# Interface changes in a minibinder against a Bacteroidota plasmid stabilization protein

The target, a plasmid stabilization system protein from Bacteroidota: MAFKVVIKPEAEQELLEALKWYDSKEINLGSELYFEISKLIDAIQENPNLFQKRYKDFRITFTKRFRYGIHYTLEKDIIYIHAILHTSQKSPK

The starting design, an 86-residue helical minibinder: QSPRLRRFKEISFEILQLQHELYEMFRQIQHHDHHERQRRRQERQQKERRLRELMREYRKYPPELIREVFAEMERKFLEELRRQQQ

In silico complex, binder last:
């Protein structure tokens, strides 16, 4: 079964801002975050039920090095990425 | 200029180009049907492998050189992007 991934504008902006912030701290450090996020999105797309539900239909998985959570839901065959937030940031509403 | 410096500038520019292309592909992920998604995933993974290879070589350069030259290459890359959009 093929799942479609929809990245919400808020999540896109959050990732962009995170990448720029890490690049400002160390050249190319943002690419390391990107690689972890890309790997997790691939894993979610291949098996959206792989990660535990946290509340209602929301699921969260975390990068290892950078401590970012990818917050997503599965609605039929569509995966919605709602937020990409550092663990010190608020969860999506 | 030395061959080492020339190589470092080439690596820096290609890293910036790949980062830009990968970011644009990330922004477009929701716009593709099933067959297009498989092809684009393979293309993305190829670019990611290339970027990792370049970053491994990049890290062998002295940190001082990286900070000084990378900023110059970033400015040149951004100027080139603006010209392409005009």
């Amino acid at each position: 079964m093929a799942f479609k991934v929809v990245i919400k504008p808020e999540a896109e902006q959050e990732l962009l801002e995170a990448l720029k912030w890490y690049d400002s701290k160390e050249i190319n450090l943002g690419s390391e975050l990107y690689f972890e996020i890309s790997k997790l999105i691939d894993a979610i797309q291949e098996n959206p039920n792989l990660f535990q539900k946290r509340y209602k239909d929301f699921r969260i998985t975390f990068t290892k090095r950078f401590r970012y959570g990818i917050h997503y839901t599965l609605e039929k065959d569509i995966i919605y990425i709602h937020a990409i937030l550092h663990t010190s940031q608020k969860s999506p509403k | 200029q030395s061959p080492r410096l020339r190589r470092f500038k080439e690596i820096s520019f290609e890293i910036l180009q790949l980062q830009h292309e990968l970011y644009e592909m990330f922004r477009q992920i929701q716009h593709h049907d099933h067959h297009e998604r498989q092809r684009r995933r393979q293309e993305r993974q190829q670019k990611e492998r290339r970027l990792r290879e370049l970053m491994r070589e990049y890290r062998k350069y002295p940190p001082e050189l990286i900070r000084e030259v990378f900023a110059e290459m970033e400015r040149k890359f951004l100027e080139e992007l603006r010209r392409q959009q005009q």

The site spanned a strand and the neighbouring helices of the target. Binder helix 1 lay against the strand at Lys4 to Ile7 and reached Glu12, Leu15 and Tyr34. Helix 2 followed the target helix bearing Ser31, Glu32, Phe35, Ser38, Asp42 and Glu46, while helix 3 met the loop residue Ile27.

All structures here were computed, and every verdict on binding came from a prediction rather than a measurement. Each variant was built on and compared with the template, meaning the best design so far, initially the starting sequence.

## 1. R52F

R52F ranked about the same as the template and was not kept. Arg52, on binder helix 2, had rested against target Phe35, and phenylalanine did likewise. An aromatic partner for that ring apparently offered no advantage over arginine's long side chain.

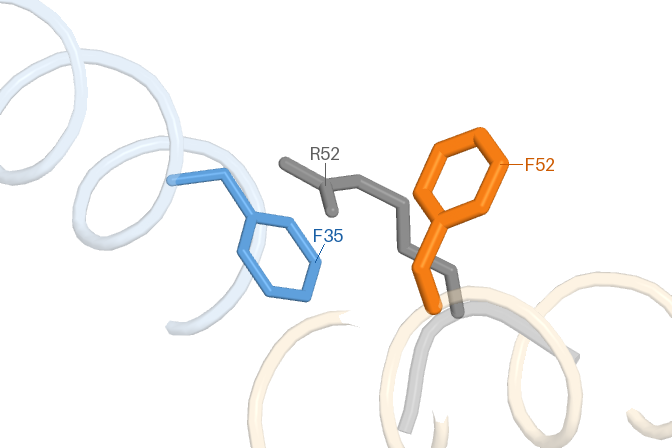
R52F beside target Phe35, with the old side chain in gray, the new one in orange and the target in blue. Only one of the repeated predictions is pictured each time, with dashes for its possible hydrogen bonds; the text counts only contacts that most of the models share.

## 2. E48Y+L51M

The helix 2 pair E48Y+L51M left the ranking essentially unchanged, so the template stayed. Binder Glu48 had hydrogen-bonded to target Tyr34 and Ser38 and packed against Tyr34 and Phe35; tyrosine instead lay against Glu32 and Phe35. Position 51 moved from target Phe35 to Asn28 and Ser31. New hydrogen bonds from binder helix 1 to target Asp23 and Tyr34 may have offset the losses.

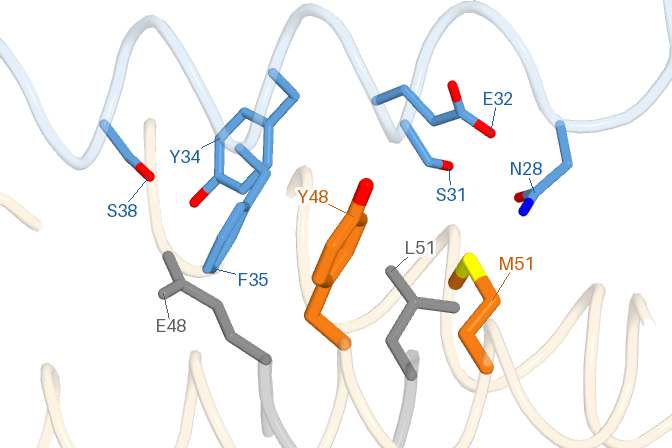
E48Y+L51M with target Asn28, Ser31, Glu32, Tyr34, Phe35 and Ser38.

## 3. Q30M+R44M

Q30M+R44M ranked far worse and was dropped. Gln30 on binder helix 1 had made hydrogen bonds with target Lys4 and Ile7, while Arg44 on helix 2 had bonded to Ser38 and formed a salt bridge with Asp42. Methionine cannot replace such polar side-chain interactions, but the variant could not be placed reliably on the target, and neither change could be blamed alone.

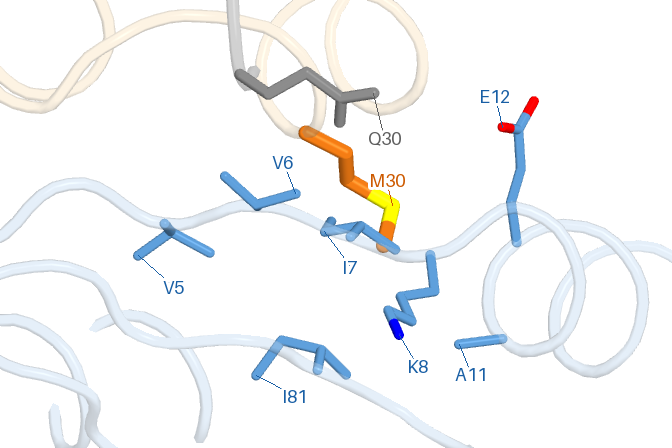
Q30M laid onto the template's pose, near target Val5, Val6, Ile7 and Glu12.

## 4. I66E+F70Q

With I66E+F70Q, the design ranked roughly level with the template, which was retained. Both helix 3 residues had packed against target Ile27. Glu66 still did, whereas Gln70 only grazed it, suggesting that this loop did not need large hydrophobic partners from helix 3.

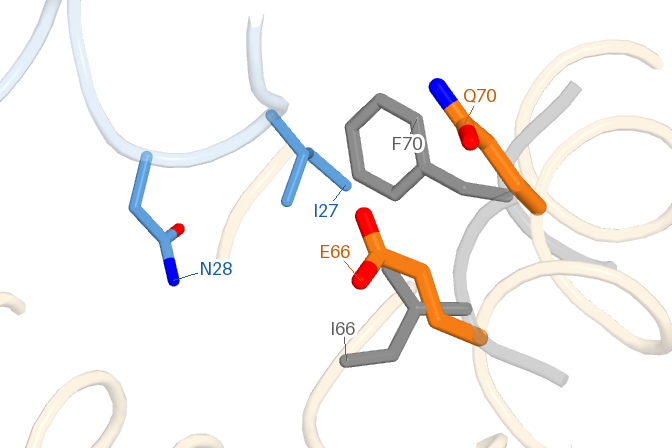
I66E+F70Q near target Ile27 and Asn28.

## 5. F26S+R59A

F26S+R59A was discarded after ranking far worse. Phe26 on binder helix 1 had sat among target Ile7, Glu12, Leu15 and Ile41, and Arg59 on helix 2 had paired with Glu32. Serine is too small and polar to cover that largely hydrophobic patch, and alanine cannot form a salt bridge. Either loss could have contributed, and no dependable model of the complex emerged.

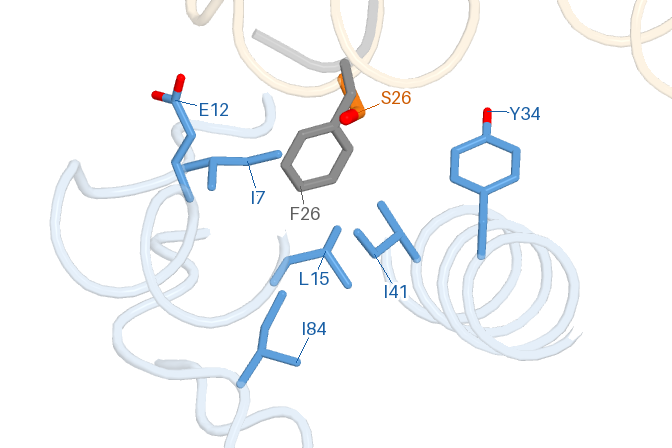
F26S laid onto the template's pose, among target Ile7, Glu12, Leu15, Tyr34, Ile41 and Ile84.

## 6. E48Y

On its own, E48Y made no real difference to the ranking and was not adopted. Tyrosine again gave up the hydrogen bonds to target Tyr34 and Ser38 and lay against Glu32 and Phe35. Binder Leu22 and Tyr23 gained hydrogen bonds to target Tyr34 and Ser31, respectively, while some other contacts lapsed. The rearrangement looked like an even trade.

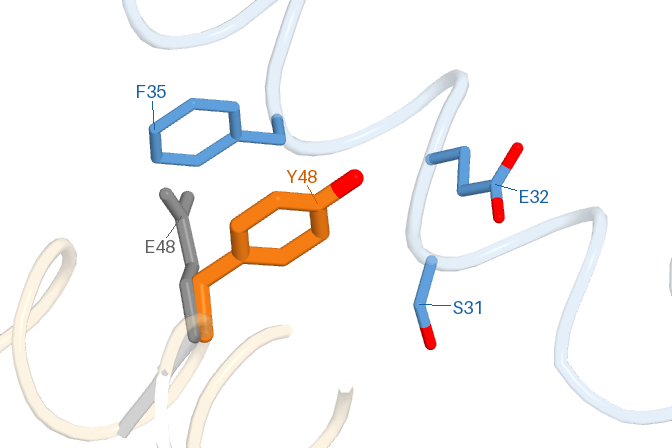
E48Y near target Ser31, Glu32 and Phe35, with the old binder laid onto the new pose.

## 7. Q30R+R59M

Q30R+R59M ranked worse and was set aside. Binder Arg30 formed a salt bridge with target Glu12 but abandoned glutamine's contacts with Lys4, Val6 and Ile7. Met59 lost the salt bridge to target Glu32 and found no stable partner. The new charge pair apparently did not make up for the combined losses.

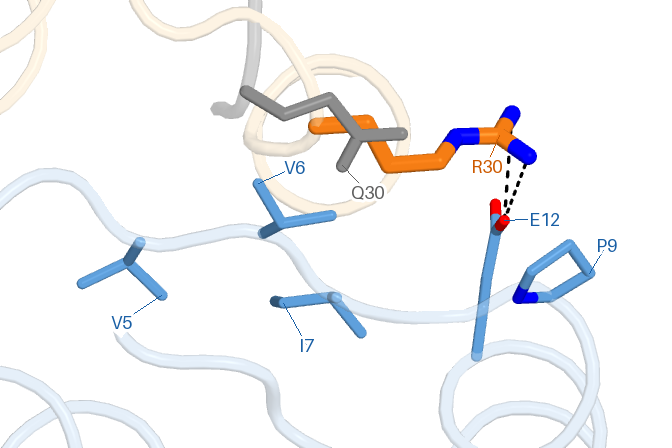
Q30R with target Val5, Val6, Ile7, Pro9 and Glu12.

## 8. Q30M+M55E

The ranking held about steady with Q30M+M55E, leaving the template in place. Binder Met30 traded the strand hydrogen bonds for packing against target Ile7 and Glu12. On helix 2, Met55 had touched target Ser31, Glu32 and Phe35; glutamate instead met Asn28 and hydrogen-bonded to Ser31. Since Q30M was tolerated here, R44M became the likelier culprit in variant 3, though it was never tested alone.

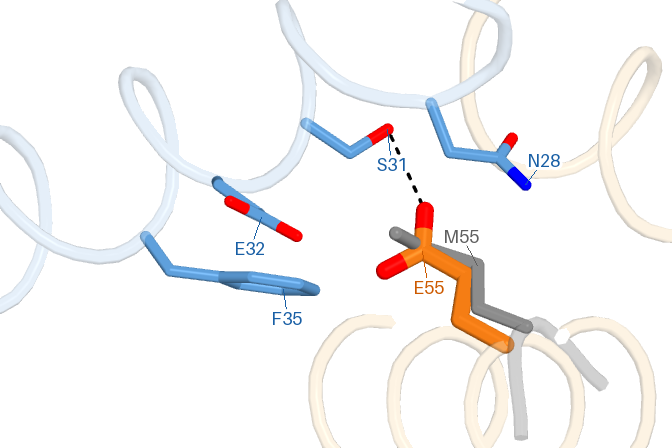
M55E with target Asn28, Ser31, Glu32 and Phe35.

## 9. R37Q

R37Q ranked far better and became the template. Arg37, early in binder helix 2, had only brushed target Phe3 and Gln45. Glutamine packed against Lys4 and hydrogen-bonded to both the Val5 backbone and target Gln45. The binder's own Gln45 also gained a hydrogen bond to target Asp42.

A neutral amide can both donate and accept hydrogen bonds, which suits exposed strand backbone. Glutamine probably also had the reach to link the target's strand and helix without placing a positive charge near Lys4.

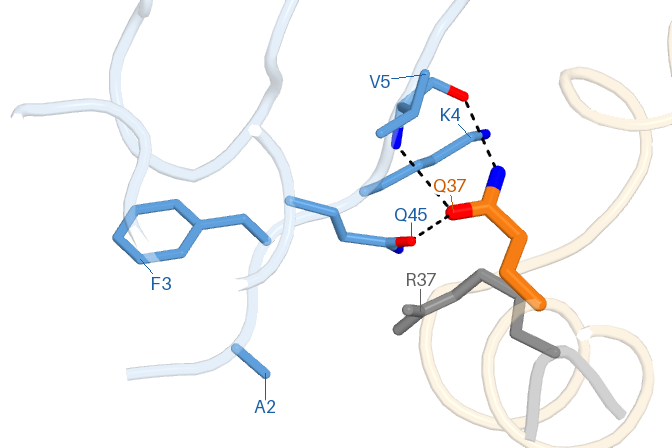
R37Q with target Ala2, Phe3, Lys4, Val5 and Gln45.

## 10. Q30S

Q30S ranked on a par with the new template and was not carried forward. In this background, binder Gln30 only packed against target Val6. Serine kept that contact and added a hydrogen bond to the Ile7 backbone, so a small polar residue seemed sufficient here.

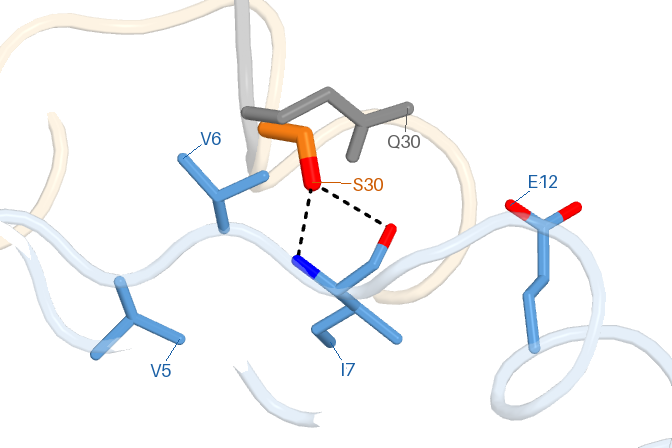
Q30S beside target Val5, Val6, Ile7 and Glu12.

## 11. R41K

R41K scarcely moved the ranking, and arginine was retained. Arg41 on binder helix 2 had formed salt bridges with target Asp42 and Glu46 and a hydrogen bond with target Gln45. Lysine merely packed against Asp42. The contacts did not explain this tolerance, although keeping a positive charge near the acidic patch may have helped.

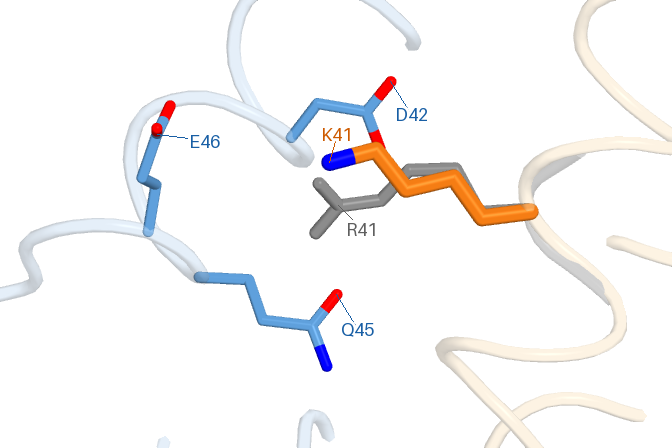
R41K facing target Asp42, Gln45 and Glu46.

## 12. E48H

E48H ranked worse and was rejected. Histidine kept contact with target Phe35 but lost glutamate's hydrogen bonds to Tyr34 and Ser38, and binder Gln37 came away from target Lys4. Tyrosine had shed the same hydrogen bonds without penalty on the earlier template, so their value may have depended on the background or on what packing replaced them.

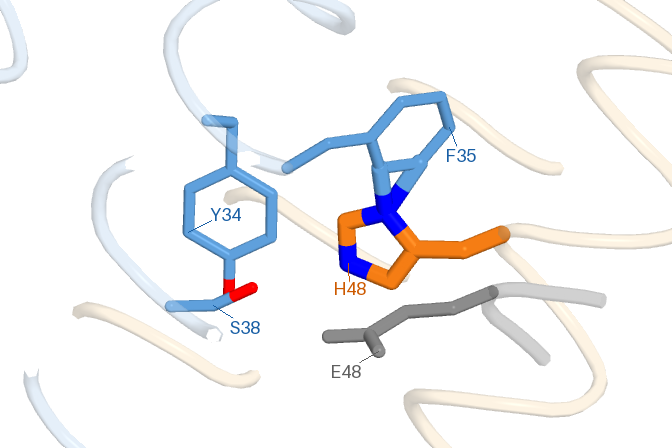
E48H with target Tyr34, Phe35 and Ser38.

## 13. H34S+Q37D

The variant carrying H34S+Q37D ranked worse and went no further. His34 on binder helix 2 had lain against target Ala2 and Phe3, and Gln37 had engaged Lys4, Val5 and Gln45. Neither replacement held a lasting contact. Both shorter side chains may have fallen out of reach, but their separate costs were unresolved.

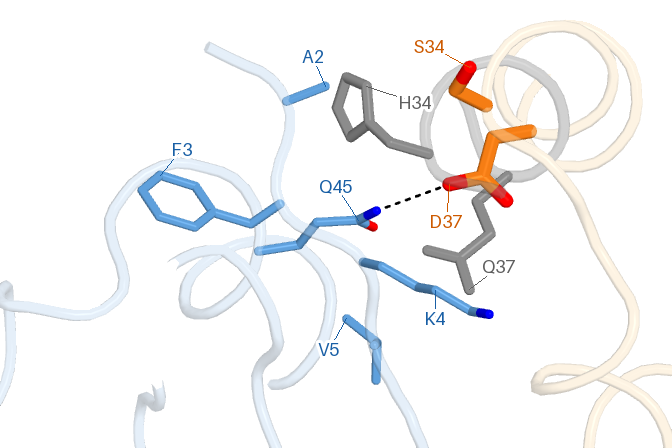
H34S+Q37D near target Ala2, Phe3, Lys4, Val5 and Gln45.

## 14. E48S

With E48S the design ranked worse, so Glu48 stayed. Serine touched target Phe35 but made no hydrogen bond to Tyr34 or Ser38, and binder Arg44 also lost its bond to Ser38. Serine plausibly offered neither glutamate's reach to those hydroxyls nor tyrosine's broad packing surface.

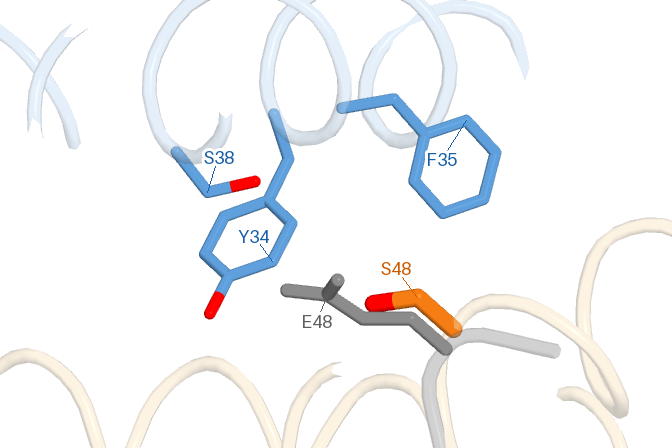
E48S with target Tyr34, Phe35 and Ser38.

## 15. I29K

I29K ranked worse than the template and was dropped. Ile29 on binder helix 1 had covered target Val5 and Ile7, whereas lysine made no persistent contact. Binder Gln37 also lost its hydrogen bond to the Val5 backbone, and Arg41 its bond to target Gln45. A charged side chain probably suited this nonpolar stretch poorly and unsettled the nearby polar contacts.

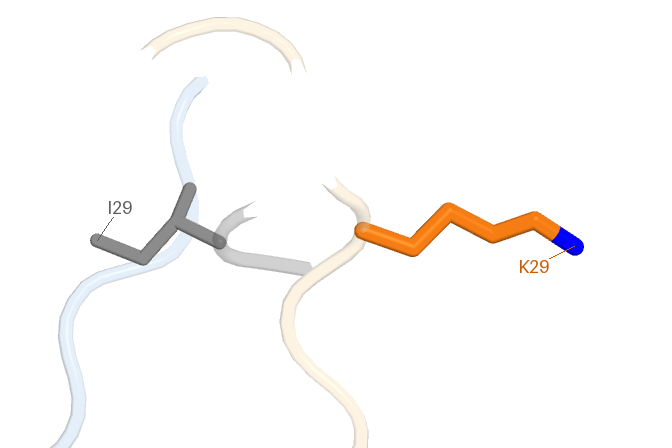
I29K with the old binder laid onto the new pose and no target residue close enough to be drawn.

## 16. F26T

The single change F26T ranked far worse and was not kept. Binder Phe26 had nestled against target Ile7, Glu12 and Leu15; with threonine, the prediction gave no trustworthy arrangement of the two chains. The patch likely needed the bulk of the ring, whose loss could also account for variant 5.

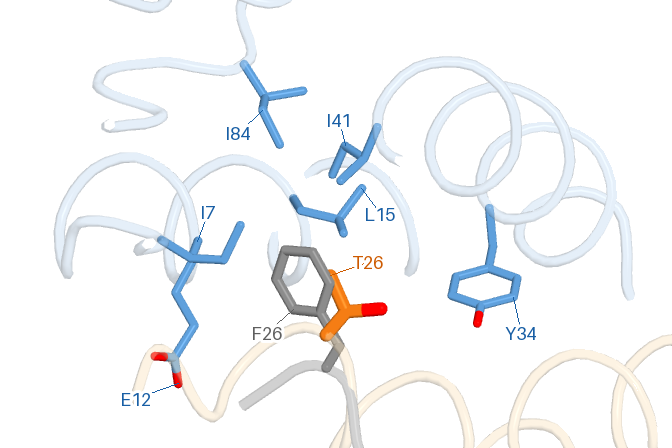
F26T laid onto the template's pose, among target Ile7, Glu12, Leu15, Tyr34, Ile41 and Ile84.

## 17. Q37T+E48W

Together, Q37T+E48W ranked far worse, and the template stood. Binder Thr37 lost the strand contacts and only skimmed target Gln45. Trp48 lay against target Phe35 without bonding to Tyr34 or Ser38. Removing hydrogen bonds at two points along helix 2 may explain the size of the drop, though neither change was isolated.

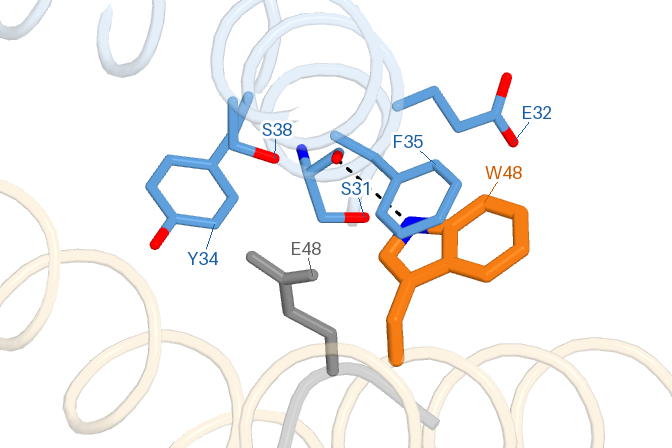
E48W with target Ser31, Glu32, Tyr34, Phe35 and Ser38.

## 18. I66Q+F70H

I66Q+F70H ranked better and became the template. On binder helix 3, Gln66 only grazed target Ile27, as Ile66 had in this background, and His70 took over the packing of Phe70 against that residue. The contacts therefore did not explain the gain, and neither change could be credited alone. Polarity by itself was a doubtful reason, since I66E+F70Q had made no difference on the earlier template.

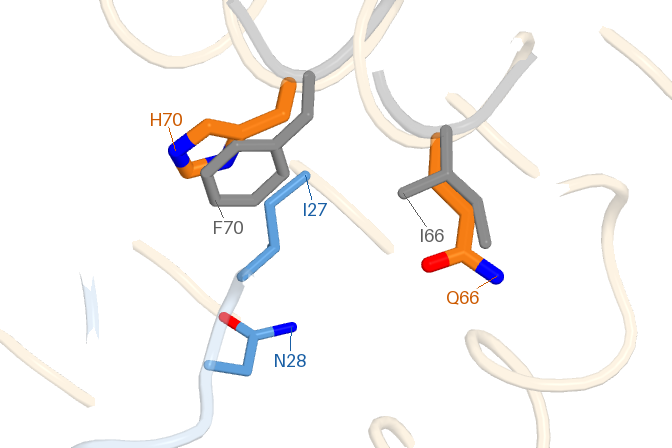
I66Q+F70H near target Ile27 and Asn28.

## The best design and what the target wants

The best design carried R37Q+I66Q+F70H and ranked far better than the start, with a confidently predicted interface.

Its sequence: QSPRLRRFKEISFEILQLQHELYEMFRQIQHHDHHEQQRRRQERQQKERRLRELMREYRKYPPELQREVHAEMERKFLEELRRQQQ

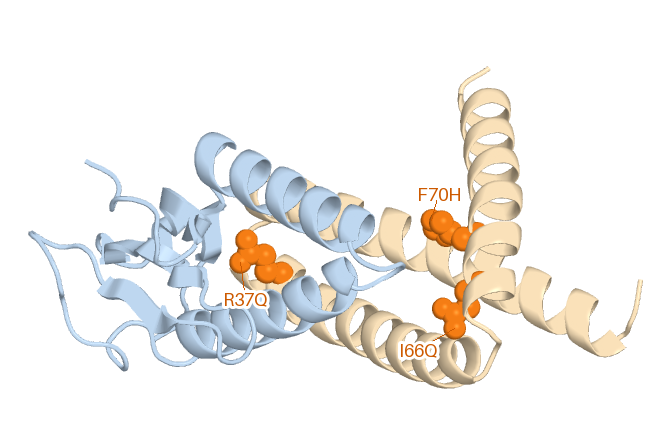
The whole final complex, with the target in pale blue, the binder in pale orange and the R37Q+I66Q+F70H side chains as orange spheres.

On binder helix 1, the predictions favored hydrophobic anchors: the ring of Phe26 against target Ile7 and Leu15, and Ile29 over Val5 and Ile7. On helix 2, they favored polar side chains with enough reach, above all Gln37 between the target's Val5 backbone and Gln45, along with Glu48 at the Tyr34 and Ser38 hydroxyls. Support for keeping binder Arg44 opposite target Ser38 and Asp42 was indirect, coming from paired changes. Near target Ile27, Gln66 and His70 were favored as a pair.

Binder positions 30, 41 and 52 tolerated serine, lysine and phenylalanine, respectively. The predictions argued against small polar residues at 26, lysine at 29, and histidine or serine at 48. Shortening Gln37 also looked risky, although it was only tried alongside other changes.